# Mutating a minibinder against an LRAT domain protein

The target was an LRAT domain-containing protein from Alteromonadaceae.

Target sequence: MPIPLLWLGAGLAAGYSALRYADKEHANRQSMGASPGTTTTPVAPVDGSIVCCGIYGVFEHTGIWVDGRIIELAGNGLVRAVSPERFLQHRSGEHIFVACNEAGEPLAEDAVACRAAHKVYTYMPYNLIDNNCHQLCASLITDSQASLTGFGELNNLMAACYQSKVFWQPAVWDAGRHVF

Starting binder sequence: MKKKSKKLKIILKRVKIFIKVYYKQKGGSIDENLTDEEIFELGDKVEDEGEENIEELLEYLKEFEKEENR

Modelled complex:
Amino acid sequence: MPIPLLWLGAGLAAGYSALRYADKEHANRQSMGASPGTTTTPVAPVDGSIVCCGIYGVFEHTGIWVDGRIIELAGNGLVRAVSPERFLQHRSGEHIFVACNEAGEPLAEDAVACRAAHKVYTYMPYNLIDNNCHQLCASLITDSQASLTGFGELNNLMAACYQSKVFWQPAVWDAGRHVF
Amino acid sequence: MKKKSKKLKIILKRVKIFIKVYYKQKGGSIDENLTDEEIFELGDKVEDEGEENIEELLEYLKEFEKEENR
Repeated sequence: MPIPLLWLGAGLAAGYSALRYADKEHANRQSMGASPGTTTTPVAPVDGSIVCCGIYGVFEHTGIWVDGRIIELAGNGLVRAVSPERFLQHRSGEHIFVACNEAGEPLAEDAVACRAAHKVYTYMPYNLIDNNCHQLCASLITDSQASLTGFGELNNLMAACYQSKVFWQPAVWDAGRHVF
Repeated sequence: MKKKSKKLKIILKRVKIFIKVYYKQKGGSIDENLTDEEIFELGDKVEDEGEENIEELLEYLKEFEKEENR
């Protein structure tokens, strides 16, 4: 019965697909090498860094760092460039975190920063799904329409795009640039 | 003295245009000699004052940019 060859091929494809799904599920849950707030070594963000802060003690808000400002999607659908202080305003955390590799180097590309800069004061409709800020970051990273809803999915995308687990480090910056 | 980055120039240009559009609607103008930090501070004010009409302001900004790029 020649079924073994066809079955071996189908079995290998199914096994490969299952290994791919299991690897994605593990990467999804293990894409973070260190979650925000679990590390203490400060890192200076660079242009194109992905940064986050906490919301309500349980969620993350994300944006793209460009030359001392953070480009973010506000709840009214406005893409804006805010100071680190304004990024933290009305949020649950007092700290900004920056996505890094295991060596503590920011996960960043200059092209992401450039795309982010061109998005300032554009409108991105805020849908009913929470964390649309992550969709902005994802679309800037991939230069495409993103279809994700959460911080975990954003970490998975970053891990795939930058080929690294994501280690969230405390951000440090020159506070003197935020003058009132 | 560090030279202003290309990305920062892009952001500042958009903030300046946004401010100009807002104050033009109110019958005013802005000081062309503002520092970068003053421009960002005004932008923050306009974001807060125009929040209820933000979508309309962004439509005016789009039209203004089309006119500038012709």

All structures and binding effects described here came from computation, not from experiment.

## 1. Positions 15 and 43

The first candidate changed the binder's valine 15 to isoleucine and glycine 43 to valine. Predicted binding was reduced, so the starting design remained the current lead. Ile15, in helix 1, rested against target Tyr121 as valine had. In helix 2, Val43 now pressed on the same tyrosine, which glycine had only grazed, and binder Glu47 stopped packing against target Arg80. The added bulk may have crowded this patch.

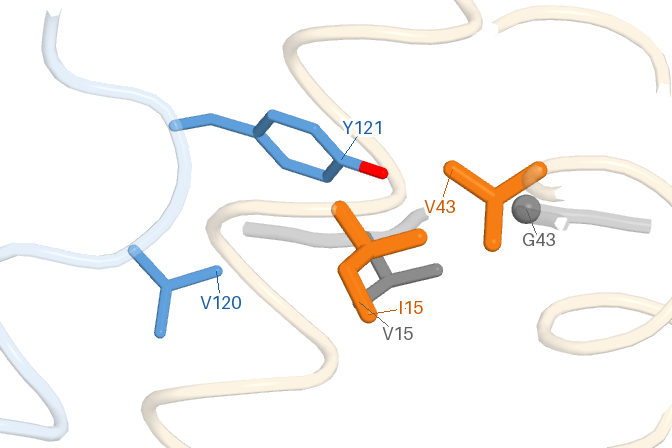
Valine 15 to isoleucine and glycine 43 to valine near target Val120 and Tyr121, with old side chains in gray, new ones in orange and target residues in blue. The close-ups each come from a single predicted structure, whose polar contacts are dashed; the text follows the consensus of the predictions, so the two can differ.

## 2. Positions 14 and 51

Mutating arginine 14 to glutamate and glutamate 51 to leucine weakened the modelled interaction. From helix 1, Arg14 had hydrogen-bonded to the target backbone at Val120 and Tyr121. Glutamate still touched Val120 but lost the bonding, a plausible cause, since its charged side chain cannot donate hydrogen bonds to backbone carbonyls. Leu51, in helix 2, also gave up a faint contact with target Asn76.

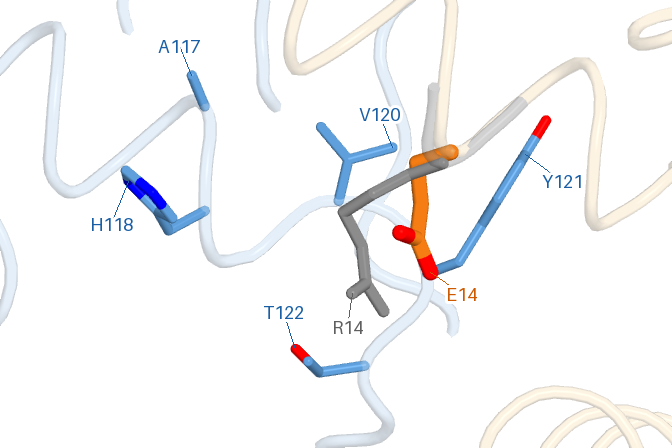
Arginine 14 to glutamate, with target His118, Val120 and Tyr121.

## 3. Positions 4 and 41

With lysine 4 changed to arginine and glutamate 41 to lysine, predicted binding was essentially unchanged, and neither mutation was kept. Loop position 4 had no stable contact with the target in either form. Glu41, in helix 2, had only brushed target Val179, so reversing its charge apparently disturbed little.

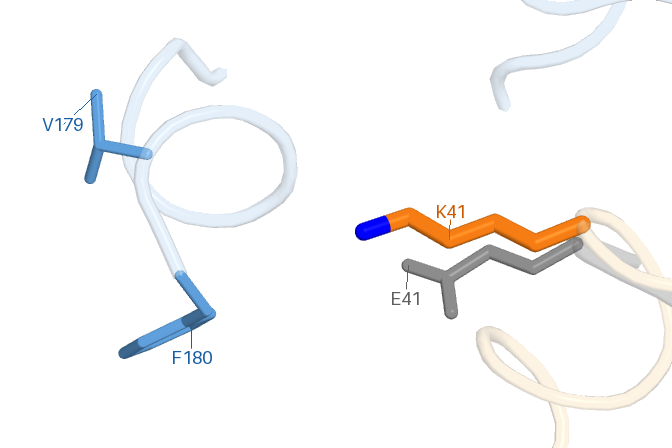
Glutamate 41 to lysine, with target Val179 and Phe180.

## 4. Positions 37 and 54

This candidate took glutamate 37 to glutamine and isoleucine 54 to leucine. The modelled interaction was about as strong as before, and the current lead stood. Position 37, in helix 2, lost a marginal contact with target Val179. In helix 3, leucine covered target Leu78 as isoleucine had, in keeping with their similar size and hydrophobicity. A new hydrogen bond from binder Glu55 to target Tyr123 brought no evident benefit.

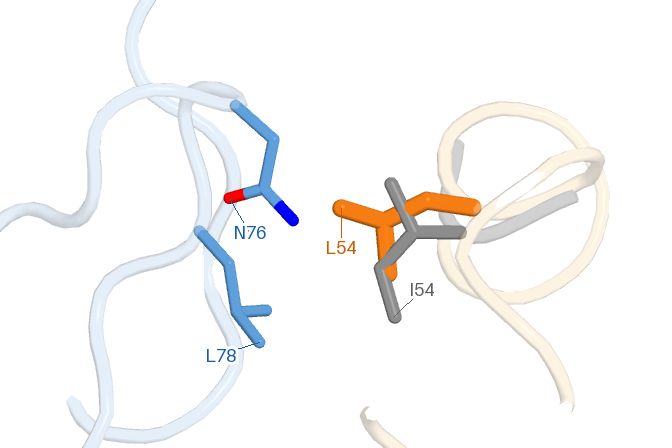
Isoleucine 54 to leucine, with target Asn76 and Leu78.

## 5. Positions 40 and 41

Changing phenylalanine 40 to threonine and glutamate 41 to arginine, both in helix 2, greatly reduced predicted binding. Phe40 had lain against target Arg69, whereas threonine offered it a hydrogen bond. An aromatic ring gives arginine a broad face to rest on, which a small polar group probably could not replace. Arg41 lost the light contact with target Val179, but lysine had been tolerated there, making position 40 the likelier cause.

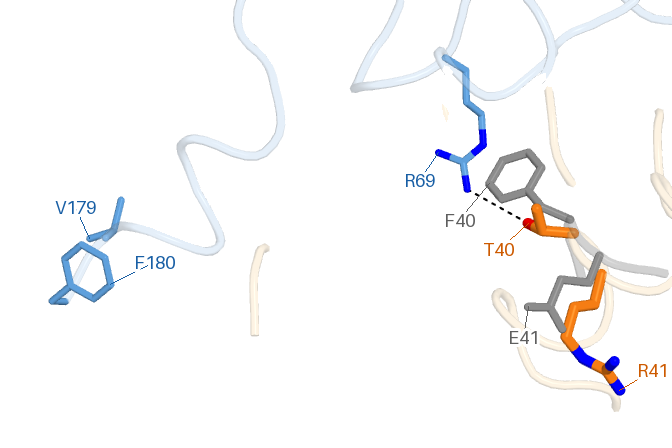
Phenylalanine 40 to threonine and glutamate 41 to arginine, with target Arg69, Val179 and Phe180.

## 6. Positions 41 and 47

Glutamate 41 to alanine was paired with glutamate 47 to aspartate, and the modelled interaction got weaker. Ala41 lost only the touch on target Val179. Glu47, also in helix 2, had packed against target Leu78, Arg80 and Tyr121, formed salt bridges with Arg80 and Arg86, and hydrogen-bonded to Tyr121. Aspartate kept that hydrogen bond and the Arg80 contacts but lost the rest. It has the same charge and is one carbon shorter, which suggested that reach mattered here.

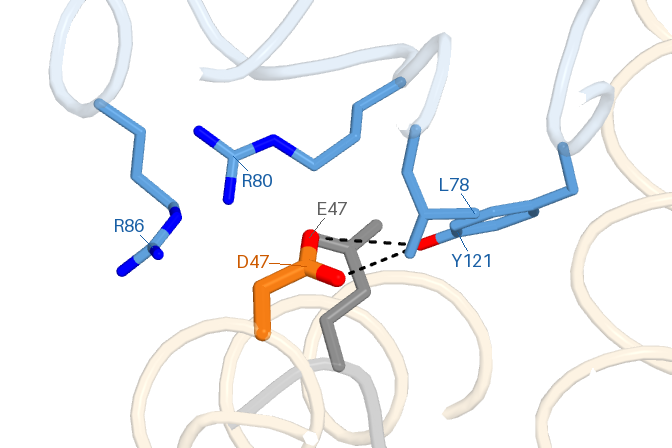
Glutamate 47 to aspartate, with target Leu78, Arg80, Arg86 and Tyr121.

## 7. Positions 2 and 51

Next came lysine 2 to phenylalanine and glutamate 51 to aspartate. Predicted binding stayed about level, and neither was retained. Loop position 2 remained free of the target. Asp51 turned a glancing contact with target Asn76 into a hydrogen bond, but bonds at an interface's rim compete with water, which may be why no gain showed.

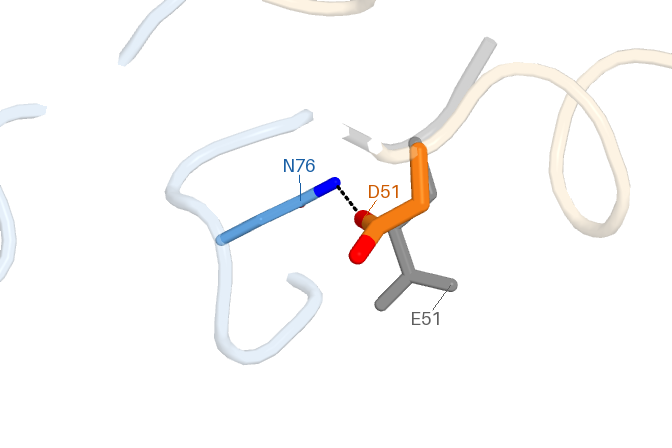
Glutamate 51 to aspartate, with target Asn76.

## 8. Positions 44 and 54

Mutating aspartate 44 to glutamate and isoleucine 54 to lysine improved predicted binding, and this candidate became the current lead. In helix 2, Glu44 still lay against target Arg86 but lacked aspartate's salt bridges to Arg69 and Arg86. Lys54 left target Leu78 for Tyr123, packing against it and forming a hydrogen bond. Lysine suits a tyrosine because it combines a long hydrocarbon stem with a polar tip.

Elsewhere, binder Glu51 gained a salt bridge to target Arg80, while binder Leu61 and Phe64 settled onto target Leu78 and Tyr121, respectively. Fuller engagement of helix 3 may explain the gain, though neither mutation was tested alone.

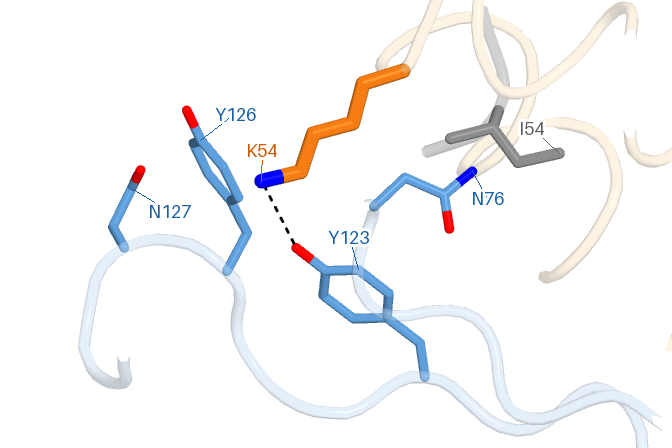
Isoleucine 54 to lysine, with the old binder laid onto the new pose near target Asn76, Tyr123, Tyr126 and Asn127.

## 9. Positions 18 and 44

The modelled interaction, after changing phenylalanine 18 to tryptophan and glutamate 44 back to aspartate, was much weaker. Trp18, in helix 1, reached target Leu78 as well as Tyr121, and Asp44 added a salt bridge to target Arg86. However, binder Glu51 lost its bridge to target Arg80, binder Lys54 lost its hydrogen bond to target Tyr123, and binder Arg14 shifted a bond from the backbone of target His118 to that of Tyr121. The larger ring, the shorter acid or both may have unsettled the wider fit.

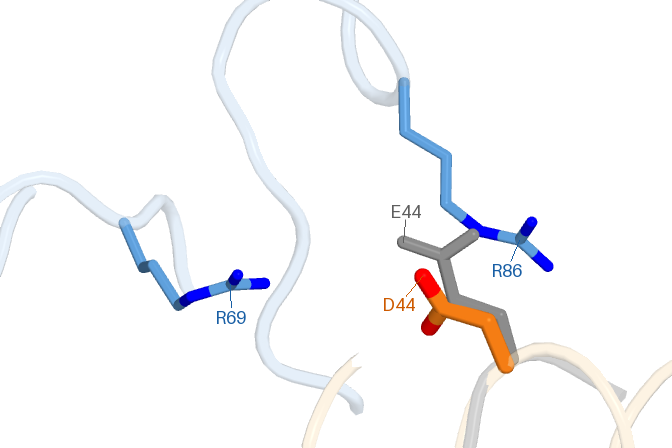
Glutamate 44 to aspartate, with target Arg69 and Arg86.

## 10. Positions 6 and 15

In helix 1, lysine 6 to isoleucine and valine 15 to histidine strengthened the modelled interaction, and both joined the current lead. Position 6 made no lasting target contact before or after. His15 kept valine's packing against target Tyr121 and added a hydrogen bond to it, as a ring with polar nitrogens can. That was the likeliest source of the gain, which came even though binder Ile11 slipped off target Val120 and binder Glu47 lost its salt bridge to target Arg80.

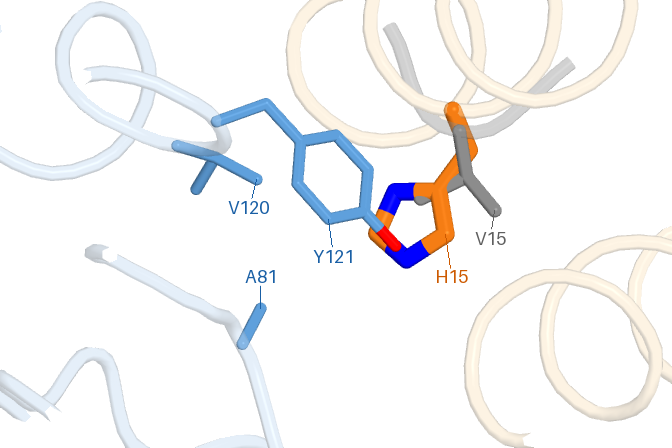
Valine 15 to histidine, with target Ala81, Val120 and Tyr121.

## 11. Positions 11 and 40

This candidate combined isoleucine 11 to histidine with phenylalanine 40 to tryptophan. Predicted binding fell sharply. Ile11, in helix 1, had sat against target Val66 and Ala117, and Phe40 against target Arg69. The mutant could not be placed reliably on the target, so its contacts were unknown. A polar ring may have suited the hydrophobic patch poorly, or tryptophan may have been too large.

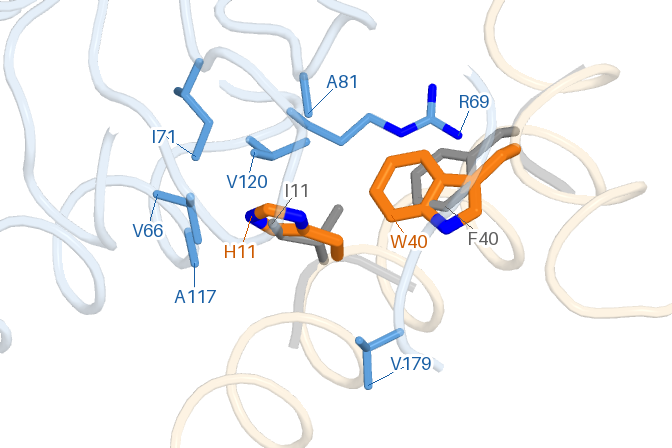
Isoleucine 11 to histidine and phenylalanine 40 to tryptophan, with target Val66, Arg69 and Ala117.

## 12. Positions 19 and 50

With isoleucine 19 changed to leucine and glycine 50 to valine, predicted binding improved, and both were carried forward. The contacts did not explain why. Position 19, in helix 1, stayed off the target, position 50, in helix 2, still only skimmed target Asn76, and binder Glu51 lost its salt bridge to target Arg80. Replacing a flexible glycine may have steadied the binder's own fold.

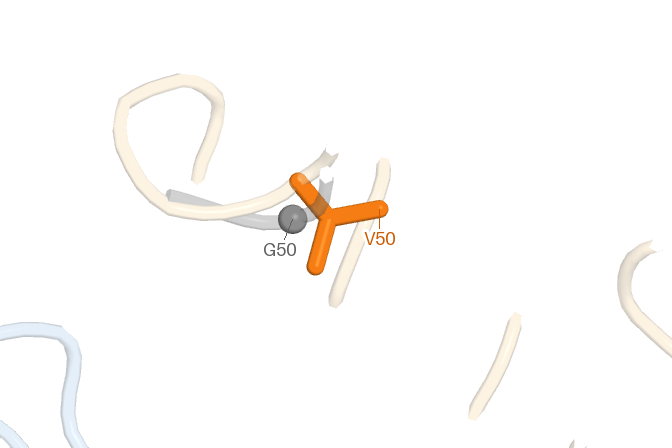
Glycine 50 to valine, with no target residue near enough to draw.

## 13. Positions 1 and 48

Methionine 1 to alanine and aspartate 48 to tyrosine left predicted binding about the same and were not adopted. The first residue, in a loop, never settled on the target. In helix 2, Tyr48 traded a salt bridge with target Arg86 for packing against it and a hydrogen bond to target Gln89, apparently an even exchange.

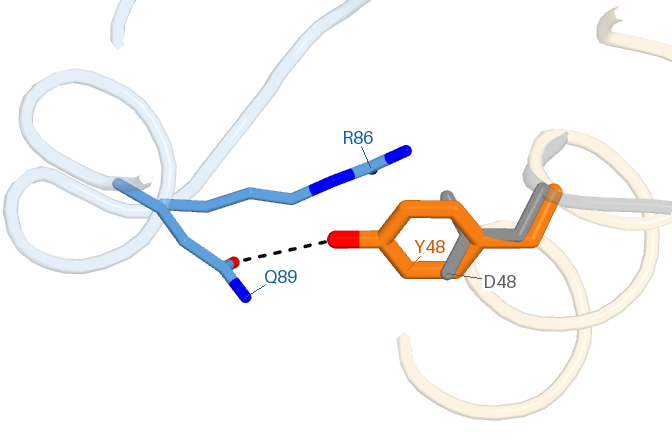
Aspartate 48 to tyrosine, with target Arg86 and Gln89.

## 14. Positions 32 and 50

Changing glutamate 32 to aspartate and valine 50 to isoleucine made no clear difference to the modelled interaction, so the current lead held. Both swaps were conservative and peripheral: loop position 32 had no persistent target contact, and Ile50 grazed target Asn76 just as valine had.

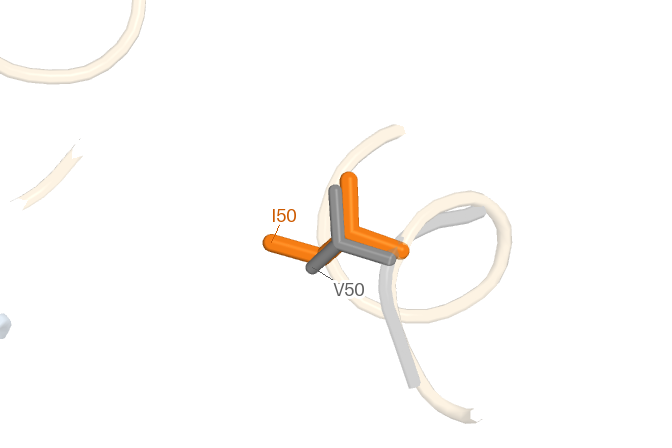
Valine 50 to isoleucine, with no target residue close enough to show.

## 15. Positions 10 and 61

Isoleucine 10 to valine, together with leucine 61 to glutamine, reduced predicted binding. In helix 1, the smaller Val10 still met target Ala117 and His118. In helix 3, Leu61 had spanned target Leu78, Tyr121 and Tyr123, whereas glutamine lay against Thr122 and Tyr123 and bonded to the latter's backbone. Binder Glu47 also left target Leu78, and binder Lys54 lost its hydrogen bond to target Tyr123. Poorer coverage of this hydrophobic cluster was a plausible cause.

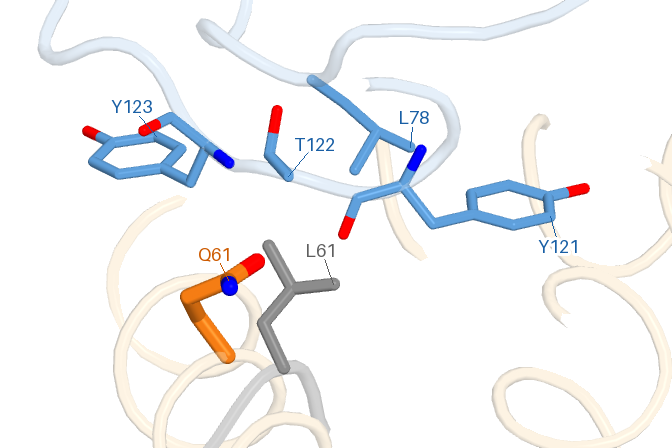
Leucine 61 to glutamine, with target Leu78, Tyr121, Thr122 and Tyr123.

## 16. Positions 5 and 57

When serine 5 went to aspartate and leucine 57 to glutamate, the modelled interaction became far weaker. Loop residue Ser5 had hydrogen-bonded to target Asp67, and aspartate lost that contact, perhaps through charge repulsion. Leu57, in helix 3, had rested on target Leu78, while glutamate merely brushed Tyr123. Binder Lys54 and Glu47 also came away from target Tyr123 and Leu78, respectively, although binder Glu51 regained its bridge to target Arg80. Either new acid could have been responsible.

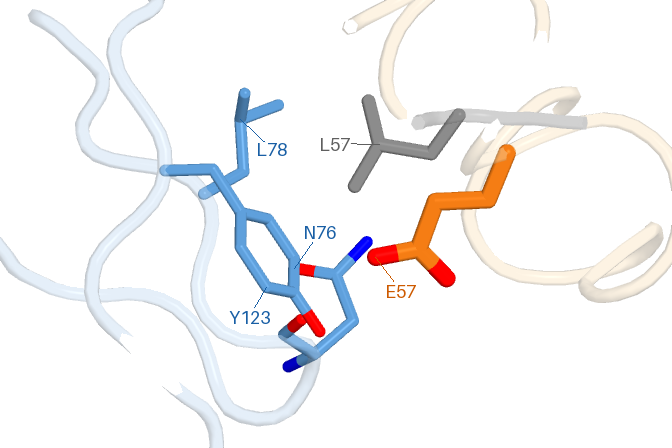
Leucine 57 to glutamate, with target Asn76, Leu78 and Tyr123.

## 17. Positions 15 and 57

Mutating histidine 15 to methionine and leucine 57 to alanine brought a large reduction in predicted binding. Methionine packed against target Tyr121 without histidine's hydrogen bond, and the short Ala57 lost target Leu78 and only grazed Asn76. Binder Ile11 regained target Val120, but binder Arg14 stopped packing there, and binder Glu47 left target Leu78. Both replacements of Leu57 had now accompanied steep losses, hinting that its hydrophobic bulk mattered, though neither was isolated.

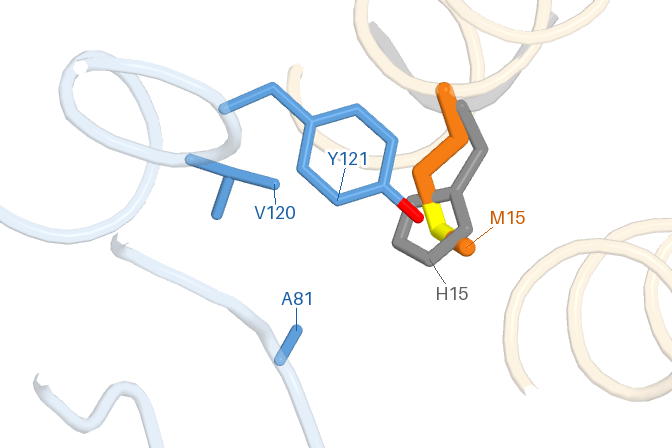
Histidine 15 to methionine, with target Ala81, Val120 and Tyr121.

## The resulting design

Candidate 12 was the best overall, with a confidently modelled interface and predicted binding far stronger than at the start. It carried lysine 6 to isoleucine, valine 15 to histidine, isoleucine 19 to leucine, aspartate 44 to glutamate, glycine 50 to valine and isoleucine 54 to lysine.

Final binder sequence: MKKKSIKLKIILKRHKIFLKVYYKQKGGSIDENLTDEEIFELGEKVEDEVEENKEELLEYLKEFEKEENR

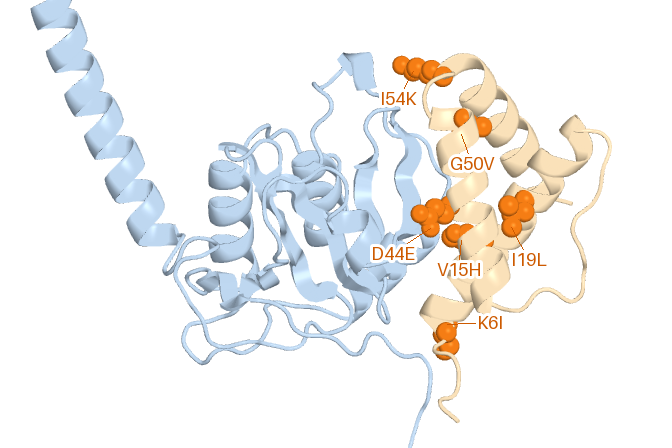
The whole final complex, with the target in pale blue, the binder in pale orange and side chains that differ from the start as orange spheres.

## What this target wants from a binder

The predictions favored hydrophobic cover over target Leu78, Tyr121 and Tyr123, supplied by binder Phe18, Leu57, Leu58, Leu61 and Phe64. They also favored side chains that could both pack against a tyrosine and hydrogen-bond to it, as binder His15 and Lys54 did.

Facing the target's arginines, the preferred binder had Phe40 against Arg69, a long acid at 47 reaching Arg80 and Arg86, and Glu44, which formed a salt bridge to Arg86 in the final model. Position 48 accepted aspartate or tyrosine. In helix 1, hydrophobic Ile10 and Ile11 covered the patch around target Ala117, Arg14 donated hydrogen bonds to the target backbone, and Lys7, never varied, paired with target Asp47 and Asp110.

Because mutations came in pairs, the warnings are inferences. The predictions argued against acids at binder positions 5 and 14, polar residues at 11, 57 and 61, shorter side chains at 40, 47 and 57, loss of the hydrogen bond at 15, and possibly extra bulk at 18, 40 and 43. A new contact was often of no benefit when it displaced existing packing.